A binder for this site on a cupin type-2 domain-containing protein from Actinomycetes must cover a broad, largely aromatic surface, spread over strands and loops, while accommodating the polar groups scattered across it. The starting design is a helical minibinder of 83 residues. All structures and binding effects described here come from computation, and none has been measured.

Target: MHAFSWTPDDMVFEAEYNVAGRRLFPWPGVPEPFWGGAWVSVPEGETSTSHNHDENEMFFIFEGTGVMRIGDEERRVSKGDTIFITPFKDHTLTNDTDKPLIFLTIWWGGAEAEAKRAAAEEASA

Starting binder: HSEEERRQEQIEILRELLEQFMEAHRQGDHDAMMEVLAEFFNELFRMDLSDETIMQVINHLFQLMLNGEMTEEDVEEILEMVQ

Computed backbone of the complex, before any changes:
């Protein structure tokens, strides 16, 4: 069994992203899989750094509520919400409350997945 | 329409999702695996479970995803956690 539990005290502030987090990998004794992940907390009153990437990403809101922005779209999110972020979309999550906002993020794919999709589209043309 | 009947229906939905996950894994279809995972979490959060139970299921599921193979015994173990 390869397991660990996160707690707020296990999270490390990542200034580049303006959030505290606990990355799942490297995980001792576990080969890195095709996906990456992290538990993340957005500090009270803060907004995560806007960025994008070539990977698919999903947020699973575990605790709290806040405002998710993806491109020009904006929505309030709360515990139990799942948010898909498609490649190259700028995104932020704002904790506009005085309580913890905690989510699990998982990312996968990227340049290889894009190349595979493009090849399939050419084949059917 | 007892609470037991509703819980059993939810468990069968989760079972079907885990079976779809196993099939996507056998096919090496990572996008399908992640889409099914998202549906599984969405249904899991709807079940009115304690945060502790939800975390146990998520951590157990991650262990199975890391091995890349999931058996019927693994499915039943996960489903037992939510009963």
């Amino acid at each position: 069994m390869h397991a660990f539990s996160w707690t707020p005290d296990d999270m490390v502030f990542e200034a580049e992203y303006n959030v505290a987090g606990r990355r799942l990998f490297p995980w001792p004794g576990v080969p890195e899989p095709f996906w990456g992940g992290a538990w993340v907390s957005v500090p009270e009153g803060e907004t995560s750094t806007s960025h994008n990437h070539d990977e698919n990403e999903m947020f699973f809101i575990f605790e709290g509520t806040g405002v998710m922005r993806i491109g020009d779209e904006e929505r309030r999110v709360s515990k139990g919400d799942t948010i898909f972020i498609t490649p190259f979309k700028d995104h932020t999550l704002t904790n506009d409350t005085d309580k913890p906002l905690i989510f699990l993020t998982i990312w996968w794919g990227g340049a290889e997945a894009e190349a595979k999709r493009a090849a399939a589209e050419e084949a059917s043309a | 329409h007892s609470e037991e009947e509703r819980r059993q229906e939810q468990i069968e939905i989760l079972r079907e999702l885990l079976e779809q996950f196993m099939e996507a894994h056998r096919q090496g279809d990572h996008d399908a695996m992640m889409e099914v995972l998202a549906e599984f979490f969405n249904e899991l959060f709807r079940m009115d479970l304690s945060d502790e139970t939800i975390m146990q299921v998520i951590n157990h599921l991650f262990q199975l995803m890391l091995n890349g193979e999931m058996t019927e015994e693994d499915v039943e173990e996960i489903l037992e956690m939510v009963q």

Mutations are always in the binder. Each mutant is compared with the reference, the best design so far, which changes only where stated.

The first mutant has glutamate in place of both Asp31, which hydrogen-bonds to target Trp108, and Ile58, which lies against target Trp39. The result is a predicted loss, with no reliable binding pose. Burying a charge at position 58 may be costly, but the two mutations are not separated.

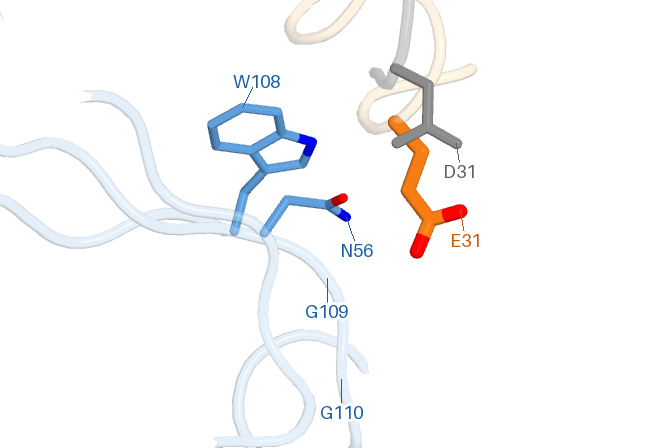
Glutamate in place of Asp31 near target Asn56 and Trp108, with the old side chain gray, the new one orange and target residues blue. Throughout, dashed lines are the polar contacts of just the one model drawn; the text follows the consensus of the predictions, so the two can differ.

Leucine in place of His30, which touches target Phe34, comes with asparagine in place of Gln63, which touches target His2 and hydrogen-bonds to its backbone. The pair is predicted to destabilize the complex. The binder cannot be placed with confidence, so the structural cause is unknown.

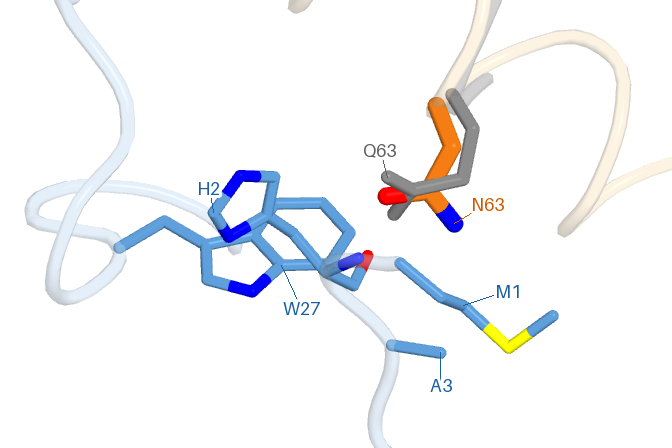
Asparagine in place of Gln63, overlaid on the earlier pose, near target His2, Ala3 and Trp27.

Methionine in place of Phe41 alters a helix 2 residue that meets target Phe60 and Leu104. It brings a large predicted gain, and this mutant becomes the reference. Met41 keeps only target Phe60. A flexible chain may fit this strand surface better than a rigid ring, though the contacts alone do not explain the gain.

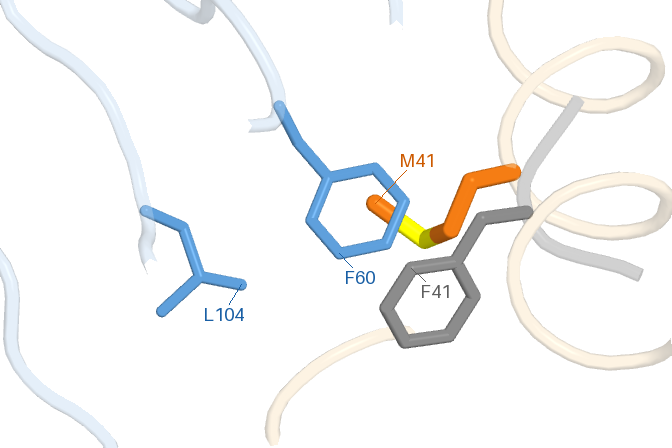
Methionine in place of Phe41, with target Phe60 and Leu104.

In helix 3, Leu66 nestles among target Phe25, Trp27, Pro33 and Trp35. Lysine in place of Leu66 gives a predicted loss. The lysine touches only target Val30, suggesting that its charge is unwelcome among these nonpolar loop residues.

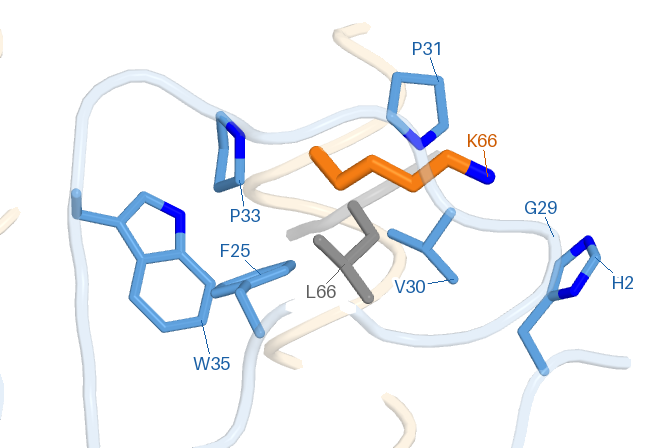
Lysine in place of Leu66, with target Phe25, Val30, Pro33 and Trp35.

Tryptophan in place of Met55, a neighbor of target Trp39 and Phe62, is predicted to destabilize the complex greatly. The indole keeps target Trp39 and reaches Trp6 but loses Phe62. It may be too bulky to sit between them.

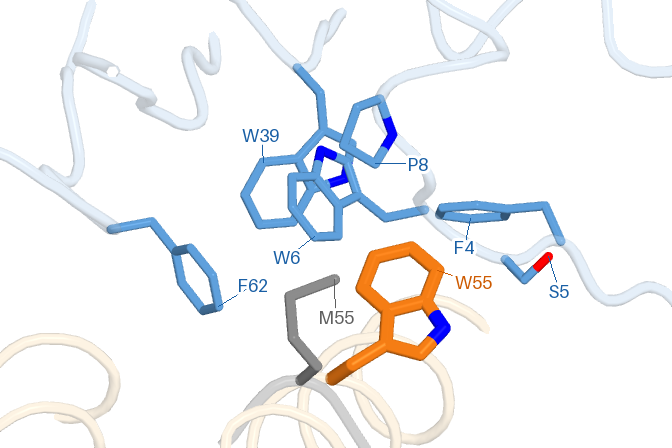
Tryptophan in place of Met55, with target Trp6, Trp39 and Phe62.

Binder Ala38 only grazes target Met58, Phe60 and Thr82. With threonine in place of Ala38, the predicted loss is large. Thr38 contacts target Met58, which binder Met34 relinquishes. Although hydrogen bonds appear elsewhere, the branched, polar side chain probably crowds a close approach of helix to sheet.

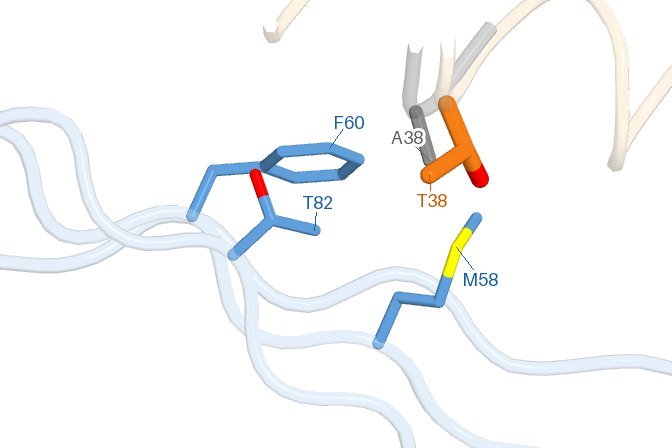
Threonine in place of Ala38, with target Met58, Phe60 and Thr82.

Isoleucine in place of His30, the partner of target Phe34, yields a predicted loss. Ile30 contacts target Trp108 instead, perhaps giving up a useful pairing of rings.

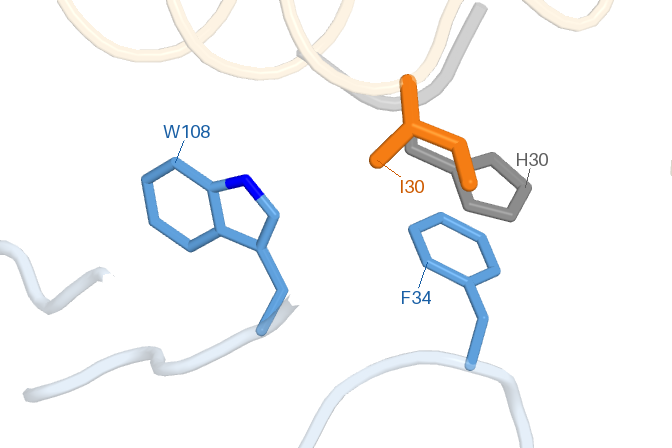
Isoleucine in place of His30, with target Phe34 and Trp108.

Binder Phe62 is surrounded by target Trp6, Leu24, Trp35, Leu104 and Ile106. Methionine in place of Phe62 is predicted to stabilize the complex and is carried into the reference. Met62 keeps all but target Trp6. Binder Asn42 gains a hydrogen bond to target Thr82, and binder Gln63 meets target Ala3 and Phe4, so the slimmer side chain may let the helices settle better.

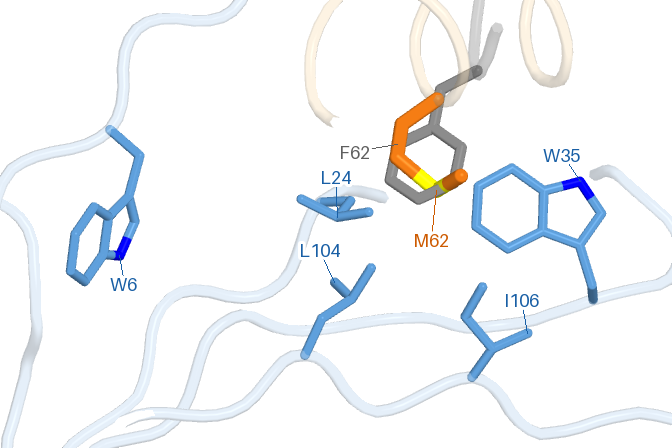
Methionine in place of binder Phe62, with target Trp6, Leu24, Trp35, Leu104 and Ile106.

Phenylalanine in place of Met41, which touches target Phe60, is paired with leucine in place of Phe45, which spans target Phe62, Lys79 and Gly80. A large predicted loss follows. Phe41 still meets target Phe60, while Leu45 touches target Phe60 and Gly80 but neither Phe62 nor Lys79. Undoing the earlier methionine mutation plausibly contributes, and the leucine's share is unknown.

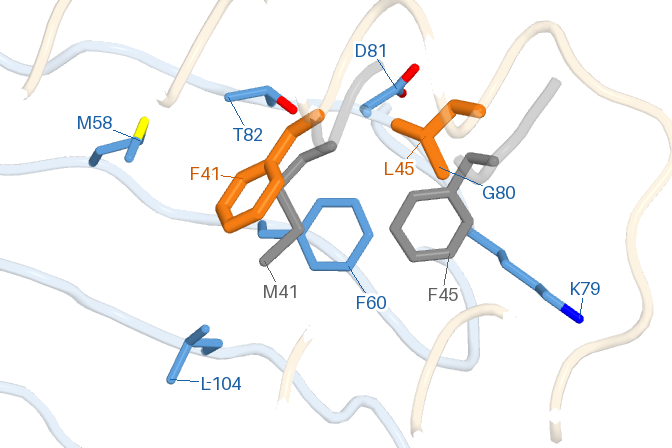
Leucine in place of Phe45 and phenylalanine in place of Met41, with target Phe60, Lys79, Gly80 and Leu104.

Binder Met55 now touches target Trp6, Trp39 and Phe62. Phenylalanine in place of Met55 leaves predicted stability essentially unchanged. The ring keeps all three partners, apparently fitting where tryptophan fits poorly.

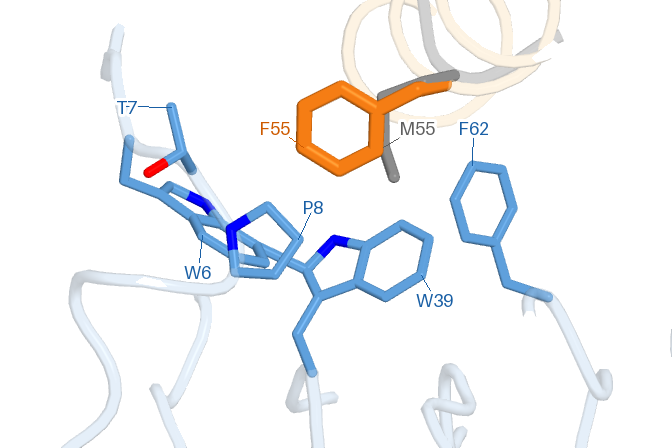
Phenylalanine in place of Met55, with target Trp6, Trp39 and Phe62.

Isoleucine in place of Leu66, here beside target Phe4, Phe25, Pro33 and Trp35, makes little predicted difference. Ile66 trades target Pro33 for Trp27, and the loops seem to accept either isomer.

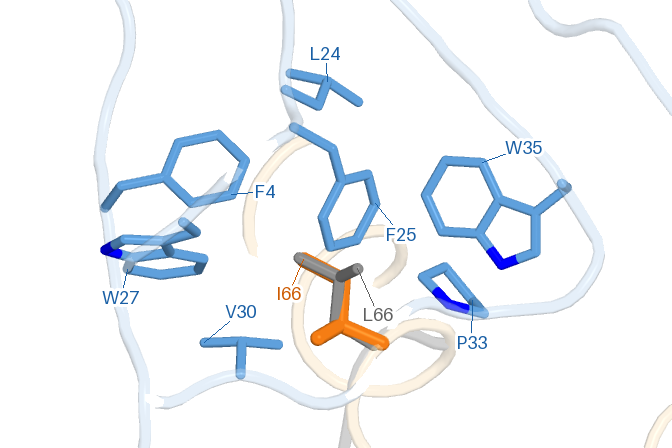
Isoleucine in place of Leu66, with target Phe4, Phe25, Trp27, Pro33 and Trp35.

Leucine in place of His30, this time alone, again changes a contact with target Phe34. It is predicted to destabilize the complex. Leu30 keeps that contact and adds target Trp108 and Arg117, but binder Met33 and Met34 both lose target Phe34. As with isoleucine, the packing around this ring seems to suffer.

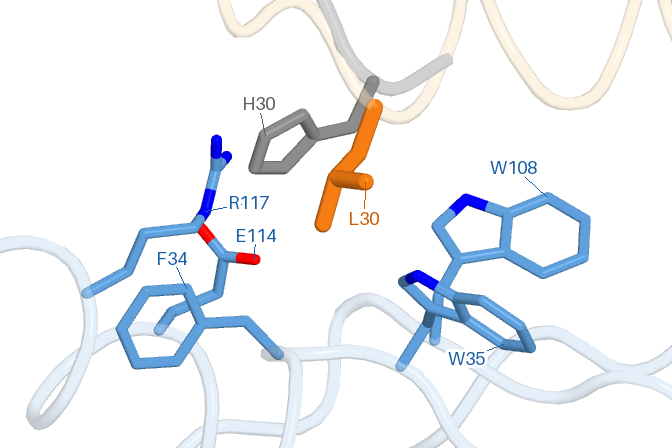
Leucine in place of His30, with target Phe34, Trp108 and Arg117.

For leucine in place of Ile58, which rests on target Trp39, the outcome is a predicted loss. Leu58 adds target Leu104, but binder Met62 loses target Ile106, and binder Gln63 loses target Ala3 and its hydrogen bond to the Phe4 backbone. The different branching may shift helix 3.

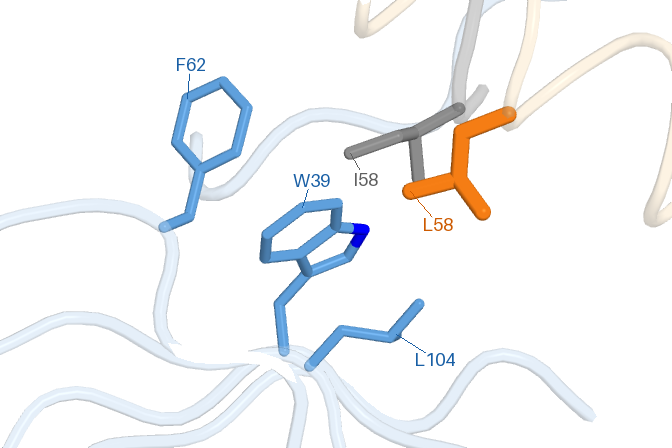
Leucine in place of Ile58, with target Trp39, Phe62 and Leu104.

Valine in place of Met55, amid target Trp6, Trp39 and Phe62, is predicted to destabilize the complex. Val55 retains only target Phe62 and is probably too short to reach the tryptophans.

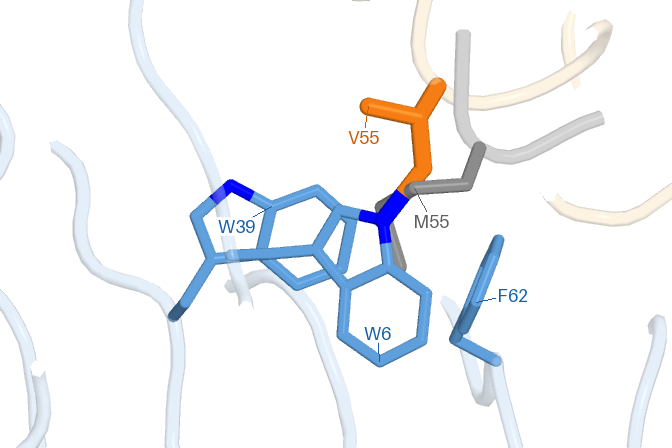
Valine in place of Met55, with target Trp6, Trp39 and Phe62.

Glutamine in place of Ile54, which touches target Phe62, accompanies phenylalanine in place of Met55, which touches target Trp6, Trp39 and Phe62. Together they give a predicted gain, and both enter the reference. Gln54 hydrogen-bonds to target Lys79, Phe55 keeps all three aromatic partners, and binder Ile58 picks up target Phe62. Because Phe55 alone is neutral, the gain probably comes from the glutamine, alone or in concert with the ring.

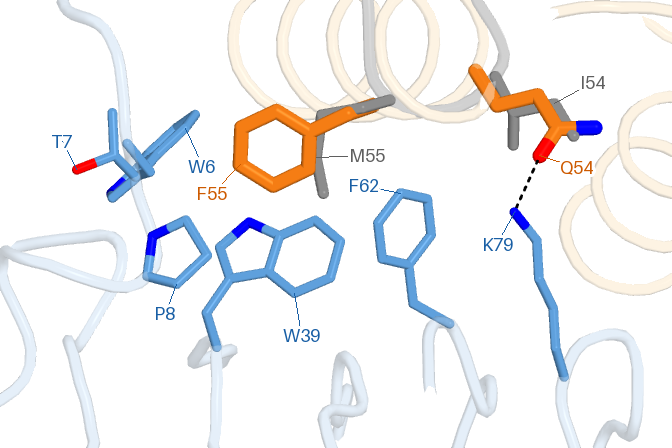
Phenylalanine in place of Met55 and glutamine in place of Ile54, with target Trp6, Trp39, Phe62 and Lys79.

In this reference, Leu66 touches target Phe25, Pro33 and Trp35. With isoleucine in place of Leu66, predicted stability stays about level. Ile66 exchanges target Pro33 for Phe4 and Leu24, apparently an even nonpolar trade.

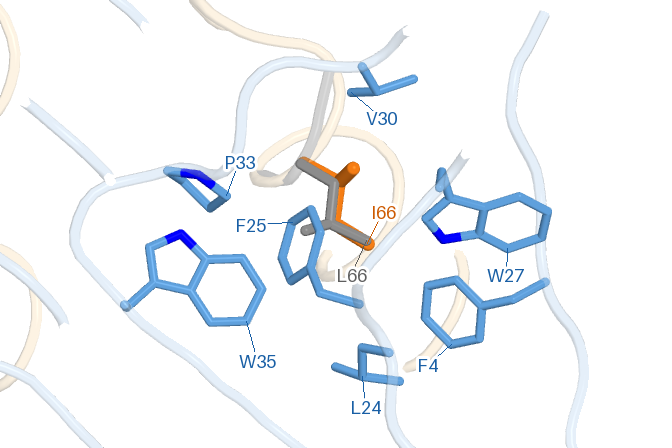
Isoleucine in place of Leu66, with target Phe4, Leu24, Phe25, Pro33 and Trp35.

Phenylalanine in place of Leu37, which scarcely reaches target Met58 and Phe60, is combined with isoleucine in place of Leu66, the neighbor of target Phe25, Pro33 and Trp35. This mutant shows a predicted loss. Phe37 contacts target Phe60 and Leu104, while Ile66 keeps target Phe25 and otherwise moves to Trp27 and Val30. Since Ile66 alone is neutral, the added bulk at position 37 is the likelier cause.

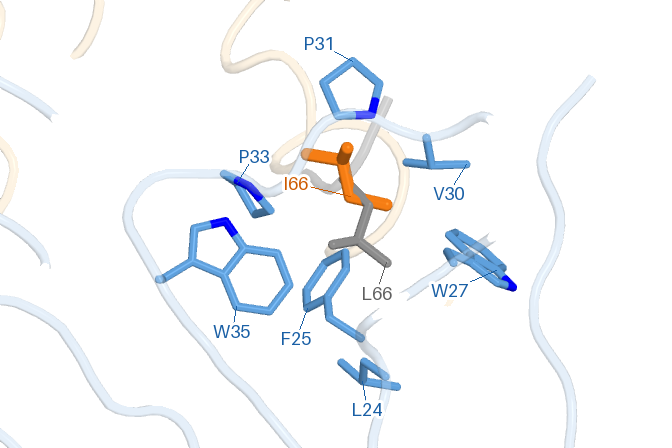
Isoleucine in place of Leu66, with target Phe25, Trp27, Val30, Pro33 and Trp35.

Methionine in place of Gln54 replaces a hydrogen-bond partner of target Lys79 and is predicted to destabilize the complex. Met54 leans on target Phe62, as the original isoleucine does, and binder Phe55 loses that ring. This supports a preference for a polar group beside the lysine.

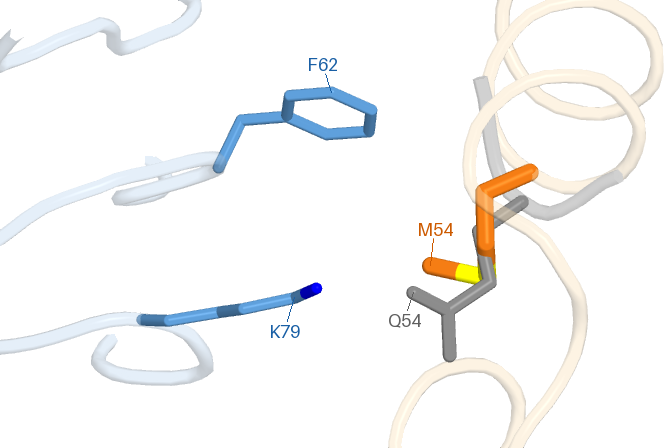
Methionine in place of Gln54, with target Phe62 and Lys79.

Binder Asn67 hydrogen-bonds to the backbone of target His2. Leucine in place of Asn67 produces no appreciable predicted change. Leu67 lies against target His2 and Val30, which may offset the missing bond.

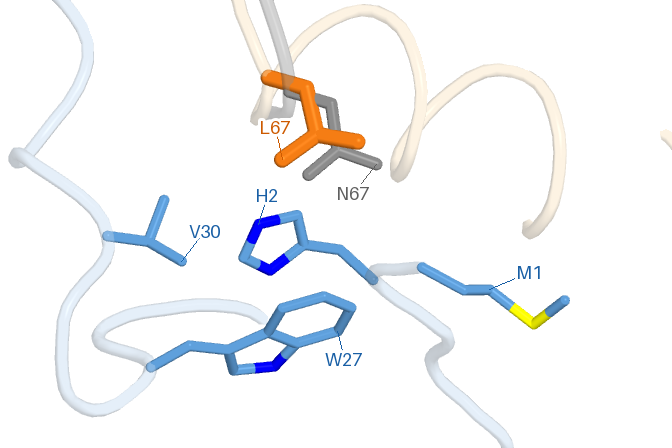
Leucine in place of Asn67, with target His2, Trp27 and Val30.

The best design overall has methionine in place of Phe41 and Phe62, glutamine in place of Ile54 and phenylalanine in place of Met55. It shows a large predicted gain over the start, and its interface is modelled with confidence.

Final binder: HSEEERRQEQIEILRELLEQFMEAHRQGDHDAMMEVLAEFMNELFRMDLSDETQFQVINHLMQLMLNGEMTEEDVEEILEMVQ

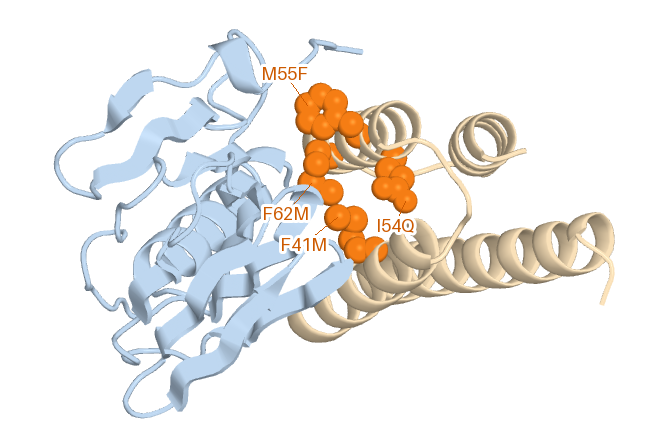
The final complex, with the target pale blue, the binder pale orange and side chains that differ from the start as orange spheres.

For this target, the predictions favor closely fitted nonpolar side chains with polar partners at the edges. They prefer methionine to phenylalanine at binder position 41, against target Phe60, and at binder position 62, among target Leu24, Trp35 and Leu104. Binder position 55 takes methionine or phenylalanine against target Trp6, Trp39 and Phe62, position 58 favors isoleucine on target Trp39, and position 66 accepts leucine or isoleucine in the loops. Binder Met34 and Phe45 also make broad contacts, though neither is tested alone.

At the edges, the predictions favor binder His30 beside target Phe34 and binder Gln54 beside target Lys79, while binder position 67 tolerates asparagine or leucine. In the binder, they argue against threonine for the small Ala38, tryptophan or valine at 55, leucine at 58, lysine at 66, leucine or isoleucine at 30, the nonpolar side chains tried at 54 and, less certainly, a ring at 37.